The starting design was a 63-residue minibinder that lay with a strand and a helix against its target, an alpha-glucosyltransferase N-terminal domain-containing protein from Staphylococcus. All structures here were modelled, and every statement about binding is a prediction drawn from the modelled interface, not a measurement.

Target sequence, possibly one domain of the protein: MLFTITSTLPEVHGGRTKSLLSRIKFLENKLDYKHTILTTNYNPNYPKIEERFIDRGIMNETCKHINIYEWISKGLCYHFPKSSFKKSPKYRKTKIDIKGYRYEIKESTPQIVRYYKDDQYVRYRNFEDIDNGILKFEDFMVPGVKHKIERWEYNEWGYLHKKVVFSKKRNKRLLESFYNSEGNVYCERYFSD

Starting design: MRKFKTNDIVLPNGEKYRAKGILIDEDDDDKIIEFKVEPSSSSSSSNFDANLILAALAFLSSF

A model of the two together, with the target as the first chain:
Amino acid sequence: MLFTITSTLPEVHGGRTKSLLSRIKFLENKLDYKHTILTTNYNPNYPKIEERFIDRGIMNETCKHINIYEWISKGLCYHFPKSSFKKSPKYRKTKIDIKGYRYEIKESTPQIVRYYKDDQYVRYRNFEDIDNGILKFEDFMVPGVKHKIERWEYNEWGYLHKKVVFSKKRNKRLLESFYNSEGNVYCERYFSD
Amino acid sequence: MRKFKTNDIVLPNGEKYRAKGILIDEDDDDKIIEFKVEPSSSSSSSNFDANLILAALAFLSSF
């Protein structure tokens, strides 16, 4: 069994990824080495990317791809939430209006909504599709200060997949918490100053 | 010459693996490493694939 570790395996790629995939296919076809690719980045599109690489003949069906986030989550982070699950995640579809908040809409690119409570800026929403209420991410602010304290990110599978905690002093990331399609934390990343 | 390494890896469950590999390519933000991982003692573990992945990740840290 041969392994190749790389941080990314992008669908749209240059010569570096092309050369890697050609090498793997050569080793499998010519030398009969079973091969597993390990990727270390978060990418919710990996199931589609693998299917497309196989369909295009860039990758053999026998080649395995394992992503660390998929593996740690036991496959629960890269699919739509199922009705058979006992627990539901936080979905990205939302109403713009939040009771008790005044809001201001900017419908340019990006599509955003800013929220105020007691005339203090407290929440920011970035929309993929504002007309349908499809969130991309949200930021939560210390009231009356520019510092965001938390970000909630939503994935294309339609659920909250990551929360980020920020330092109040330097606006740097301190912690990332990753959520599966059941709404459970399965992985945390800690950052040092 | 490409950088080659051989490491002995002991997992928390006491299982031992030997990894041999090379750095194929390096970018500012990324390394591409090709390697083999083999048990260095007889193994009948039902978690063999998971142990291979853990040993592979431990080997990556040596680069």

The binder's third strand paired with a target strand, Ile33 and Phe35 making backbone hydrogen bonds to target Ile5 and Phe3. Binder Asp25 and Asp30 formed salt bridges with target Arg16, and Glu34 with target Arg23. The binder's helix rested on a hydrophobic surface formed by target Phe3, Ile5, Ile66, Ile68 and Trp71. Below, residues belong to the binder unless marked as the target's.

Valine in place of Arg2, with asparagine in place of Asp25, was predicted to weaken binding. The variant could not be placed reliably. Valine removed a positive charge near target Arg23, but asparagine gave up the charge that paired with target Arg16, which may have mattered more.

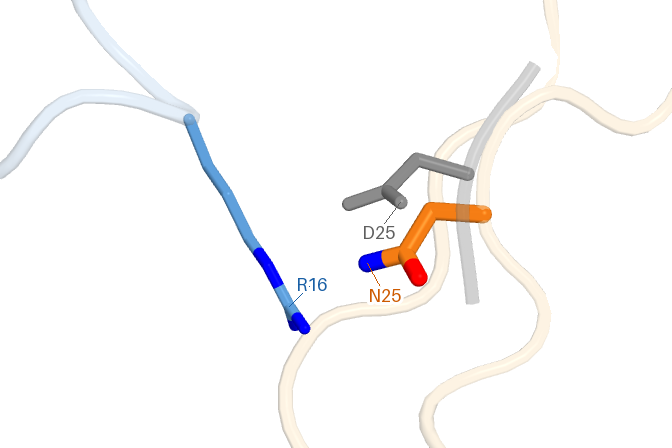
Asparagine in place of Asp25 near target Arg16, with the old side chain gray, the new one orange and the target blue. Each close-up shows one of several predicted models, with close polar atoms joined by dashes; the description keeps to bonds found in a majority of the models.

Glutamate in place of Lys31 and glutamine in place of Leu54 came out behind in the prediction, with an uncertain pose. Lys31 had only grazed the target, whereas Leu54 had lain against target Trp71. A polar amide may suit that ring poorly, though either mutation could have been responsible.

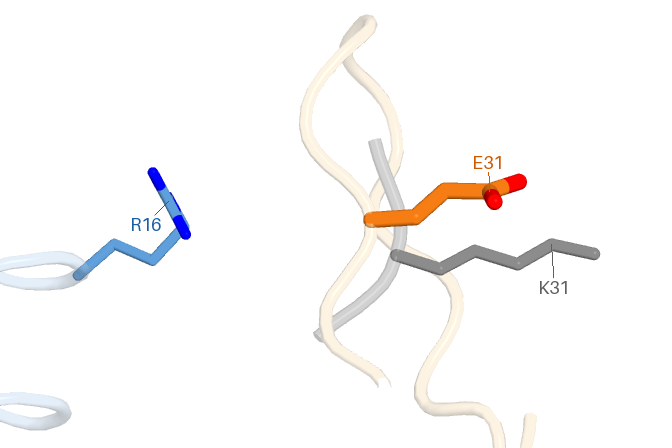
Glutamate in place of Lys31, with target Arg16.

With alanine in place of Leu54 and asparagine in place of Ala56, predicted binding was about unchanged. Leu54's contact with target Trp71 may therefore have been dispensable, and Ala56 had only brushed target Ile5 and Leu38. The pose was doubtful, however, and the starting design remained the best design so far.

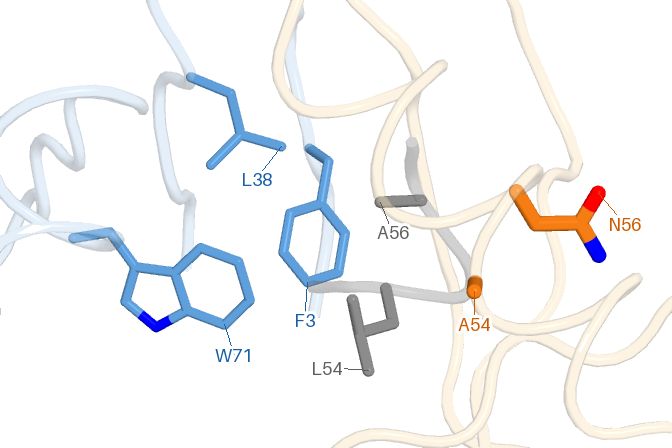
Asparagine in place of Ala56 and alanine in place of Leu54, overlaid on the earlier pose with target Phe3, Leu38 and Trp71.

Serine in place of Asp27, together with valine in place of Leu52, was predicted to strengthen binding. Position 27 still just reached target Arg16, position 52 still met target Phe3, and Asp30 lost a hydrogen bond to target Ser7. These contacts did not explain the gain. Both mutations were carried forward.

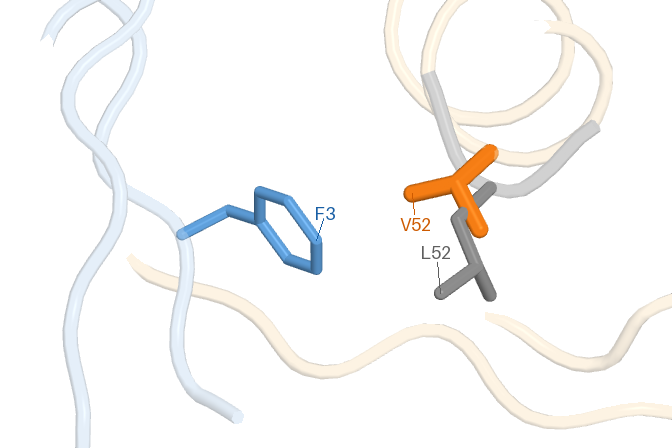
Valine in place of Leu52, with target Phe3.

The modelled interaction got weaker with leucine back in place of Val52 and glutamate in place of Ala58. Leucine touched target Phe3 as valine had, position 58 made no lasting contact, and Asp30 regained its bond to target Ser7. The smaller valine may have fitted better, but an effect of the added charge could not be excluded.

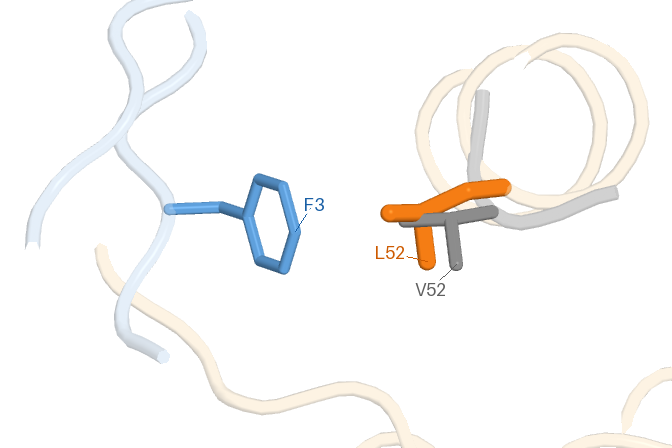
Leucine in place of Val52, with target Phe3.

A variant with leucine in place of Ile32 and glutamate in place of Ile33 was predicted to bind far more weakly. No dependable pose emerged. Ile32 had sat against target Arg16 and Leu20, and Ile33 had paired with target Ile5. Isoleucine's branching close to the backbone favors strands, so losing both may have loosened the pairing.

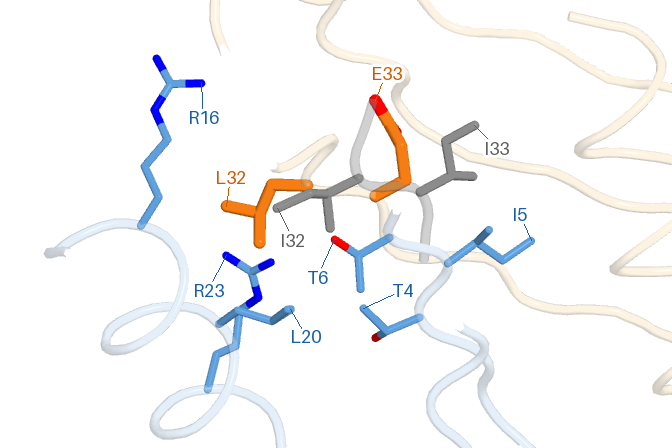
Leucine in place of Ile32 and glutamate in place of Ile33, with target Ile5, Arg16, Leu20 and neighbors.

Threonine in place of Asp30 and tyrosine in place of Phe35 fell far behind in the prediction, leaving the pose unresolved. Asp30 had hydrogen-bonded to target Thr6 and Ser7 and formed a salt bridge with target Arg16, which neutral threonine cannot do. Tyrosine added a hydroxyl to a ring that had met the nonpolar target Phe3 and Ile5. Either could have been costly.

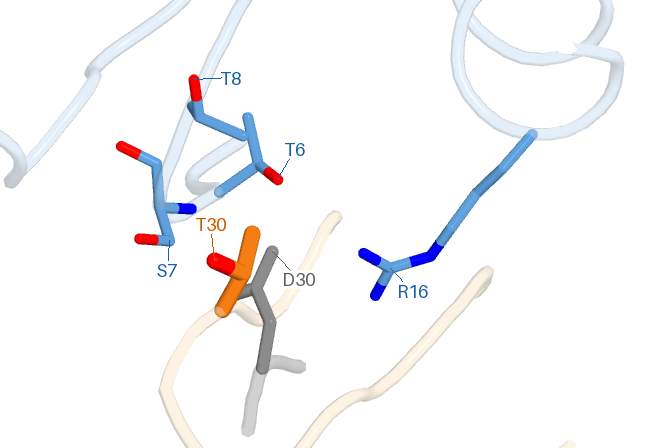
Threonine in place of Asp30, overlaid on the earlier pose with target Thr6, Ser7, Thr8 and Arg16.

Phenylalanine in place of Ile24, combined with leucine in place of Phe35, was predicted to weaken binding. Phe24 made closer contact with target Arg23, Leu35 kept the backbone pairing and the contacts with target Phe3 and Ile5, and Val37 gained a backbone bond to target Met1. The contacts offered no clear cause, though leucine may have filled the site less fully than a ring.

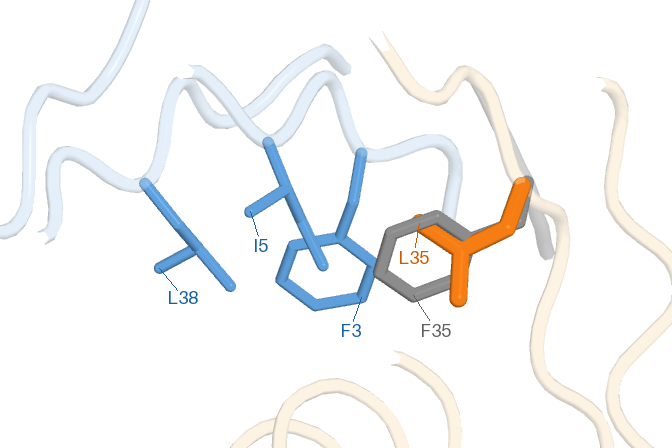
Leucine in place of Phe35, with target Phe3, Ile5 and Leu38.

With glutamine in place of Asp25 and serine in place of Ile33, the modelled interaction got much weaker. The binder's position was uncertain. Glutamine lacks the charge for a salt bridge with target Arg16, and small, polar serine probably supported the strand beside target Ile5 less well.

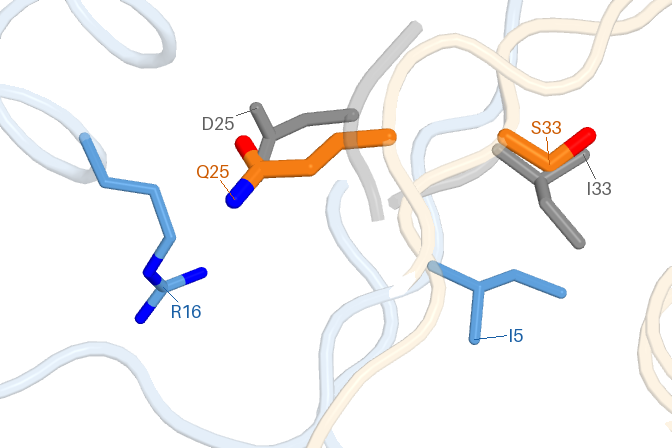
Serine in place of Ile33 and glutamine in place of Asp25, with target Ile5 and Arg16.

Asparagine in place of Asp25 and leucine in place of Phe35 came out behind in the prediction, without a trustworthy pose. The result was consistent with a need for an acid facing target Arg16 or a ring against target Phe3 and Ile5, but did not separate the two.

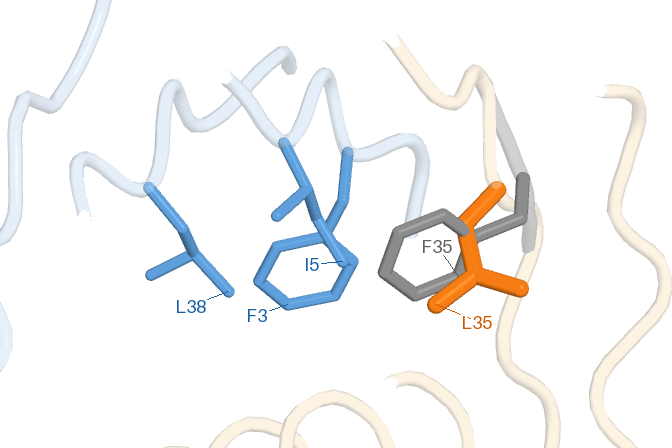
Leucine in place of Phe35, with target Phe3, Ile5 and Leu38.

Tyrosine in place of Asp30, with tryptophan in place of Lys36, was predicted to weaken binding greatly. The model settled on no clear placement. A bulky, uncharged ring was probably a poor substitute for the compact acid among target Thr6, Ser7 and Arg16. Tryptophan also added bulk where Lys36 had touched target Leu2.

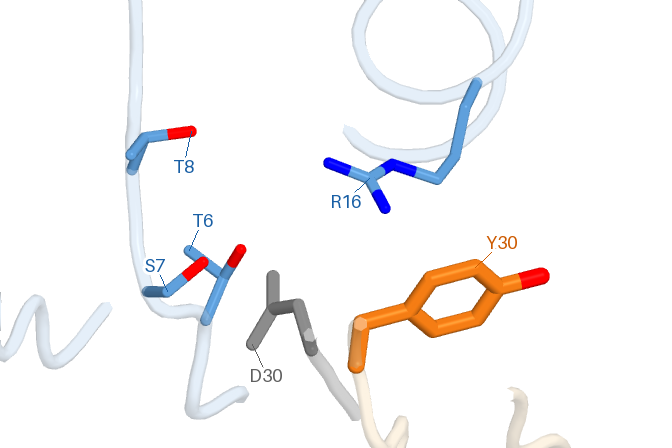
Tyrosine in place of Asp30, with target Thr6, Ser7, Thr8 and Arg16.

A variant carrying serine in place of Arg2 and glycine in place of Ala56 was predicted to bind more tightly. Serine removed the like charge near target Arg23, and Gly56 lightly touched target Ile5. Ala50 now reached target Trp71, and Asp30 recovered its bond to target Ser7. Relief of repulsion may have helped, although valine at position 2 had not been enough alongside Asn25. This became the best design so far.

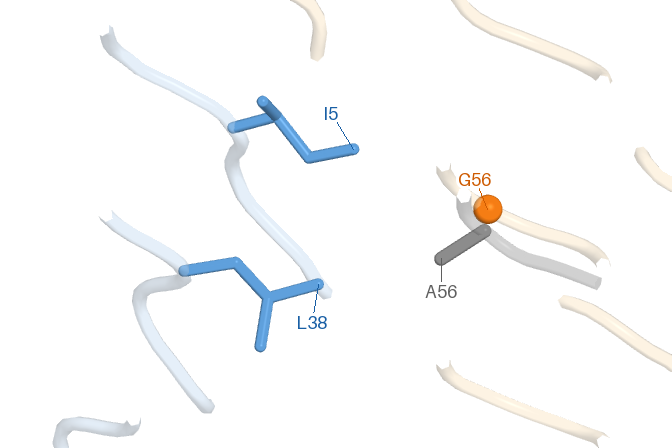
Glycine in place of Ala56, with target Ile5 and Leu38.

Glutamine in place of Ile33 and tyrosine in place of Phe35 came out far behind in the prediction. The pose was unreliable. Both original residues had paired with the target's strand and lain against target Ile5, so adding polar groups probably disturbed the center of the interface.

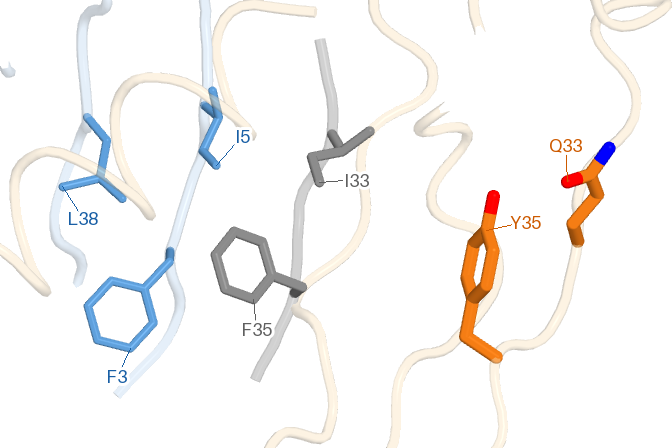
Tyrosine in place of Phe35 and glutamine in place of Ile33, overlaid on the earlier pose with target Phe3, Ile5 and Leu38.

The modelled interaction got much weaker with leucine in place of Ile22 and valine in place of Phe35. Position 22 still only skimmed target Arg23. Val35 kept its backbone pairing and still touched target Phe3 and Ile5, while Val37 and Leu57 gained contacts. The loss was not evident from the contacts, but valine may have left much of the ring's space empty.

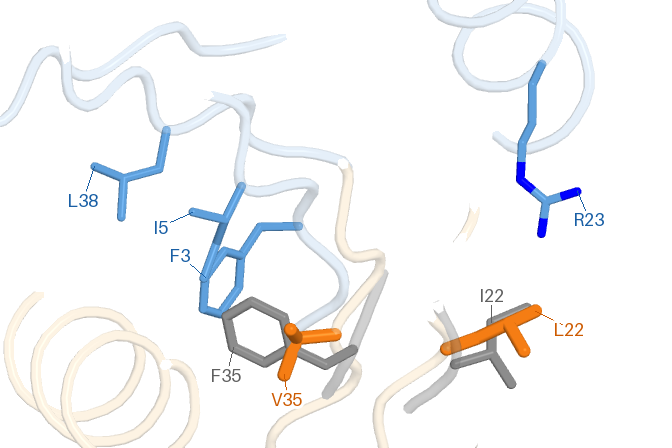
Valine in place of Phe35 and leucine in place of Ile22, with target Phe3, Ile5, Arg23 and Leu38.

Arginine in place of Glu34, along with isoleucine in place of Leu60, was predicted to weaken binding sharply, and no firm pose was found. Glu34 had formed a salt bridge with target Arg23, so reversing its charge probably turned attraction into repulsion. Isoleucine, less suited to helices, may also have disturbed the contact with target Ile5.

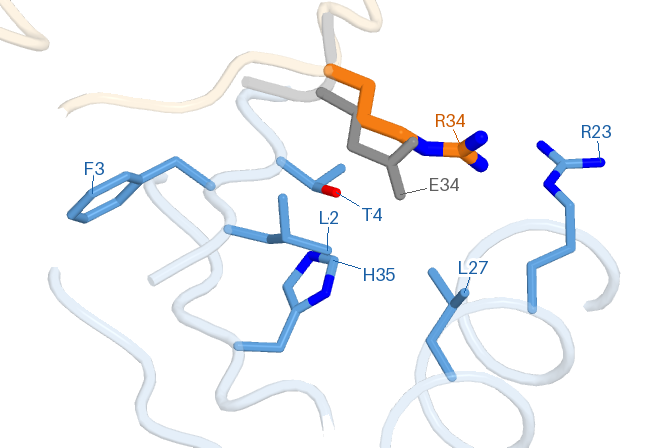
Arginine in place of Glu34, with target Leu2, Arg23 and neighbors.

Isoleucine in place of Asn7 and glutamate in place of Asp49 came out ahead in the prediction. Position 7 stayed clear of the target, but the longer Glu49 reached target Ile66 and Trp71, a plausible source of the gain. Lys31 added a backbone bond to target Thr6 as Ile32 lost touch with it, Phe35 reached target Leu38, and Phe48 met target Phe3. Both mutations were kept.

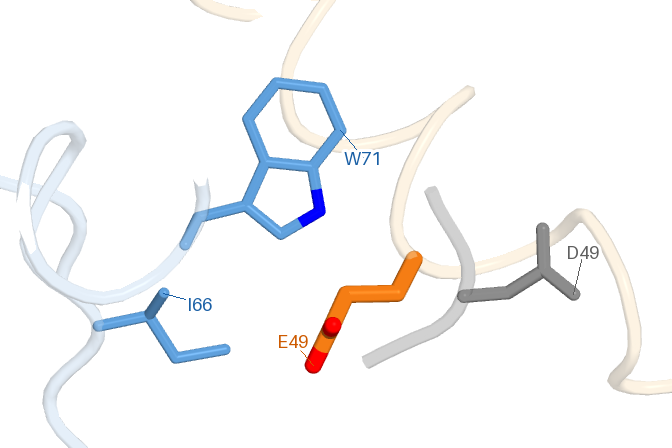
Glutamate in place of Asp49, with target Ile66 and Trp71.

With glycine in place of Asn51 and lysine in place of Ala58, the modelled interaction got stronger. Neither helix position held a steady contact with the target before or after, so any effect was presumably indirect. The variant became the best design so far.

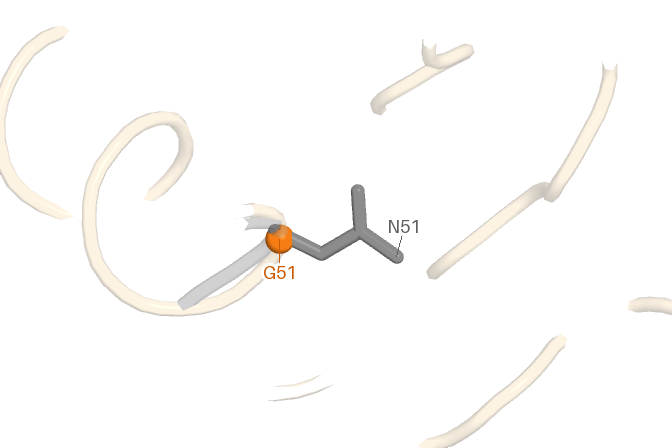
Glycine in place of Asn51, with no target residue near enough to draw.

Aspartate in place of Ile33 and tyrosine in place of Phe35 were predicted to weaken binding severely. The variant had no convincing pose. Aspartate is a poor strand former and may have upset the pairing with target Ile5, while tyrosine brought a hydroxyl to the site lined by target Phe3, Ile5 and Leu38.

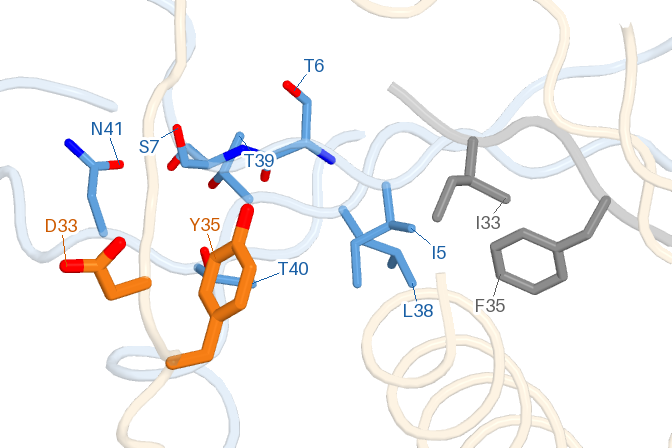
Tyrosine in place of Phe35 and aspartate in place of Ile33, overlaid on the earlier pose with target Ile5, Leu38 and neighbors.

The best design overall carried Ser2, Ile7, Ser27, Glu49, Gly51, Val52, Gly56 and Lys58. It had a confidently modelled interface and was predicted to bind far more tightly than the start.

Final design: MSKFKTIDIVLPNGEKYRAKGILIDESDDDKIIEFKVEPSSSSSSSNFEAGVILAGLKFLSSF

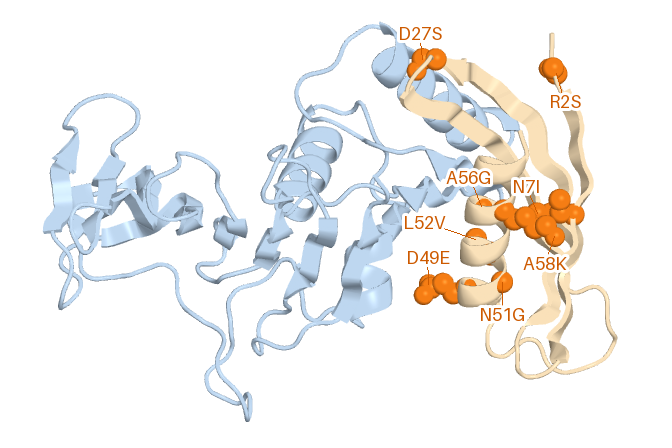
The final complex, with the target pale blue, the binder pale orange and side chains that differ from the start as orange spheres.

The predictions favored a binder that paired a strand with target Phe3 and Ile5, using isoleucine at position 33 and phenylalanine at 35, with Ile32 against target Arg16 and Leu20. They favored acids at 25 and 30 for target Arg16 and at 34 for target Arg23. On the helix, they favored nonpolar Phe48, Val52 and Leu60 over target Phe3 and Ile5, and Ala50 and Ile53 against target Trp71, with Glu49 long enough to touch that tryptophan and hydrogen-bond to it.

Mutations always came in pairs, so individual effects remain inferences. With that caution, the predictions argued against polar residues at 33, tyrosine or smaller aliphatic residues at 35, neutralizing the acids facing target Arg16, and placing positive charge near target Arg23.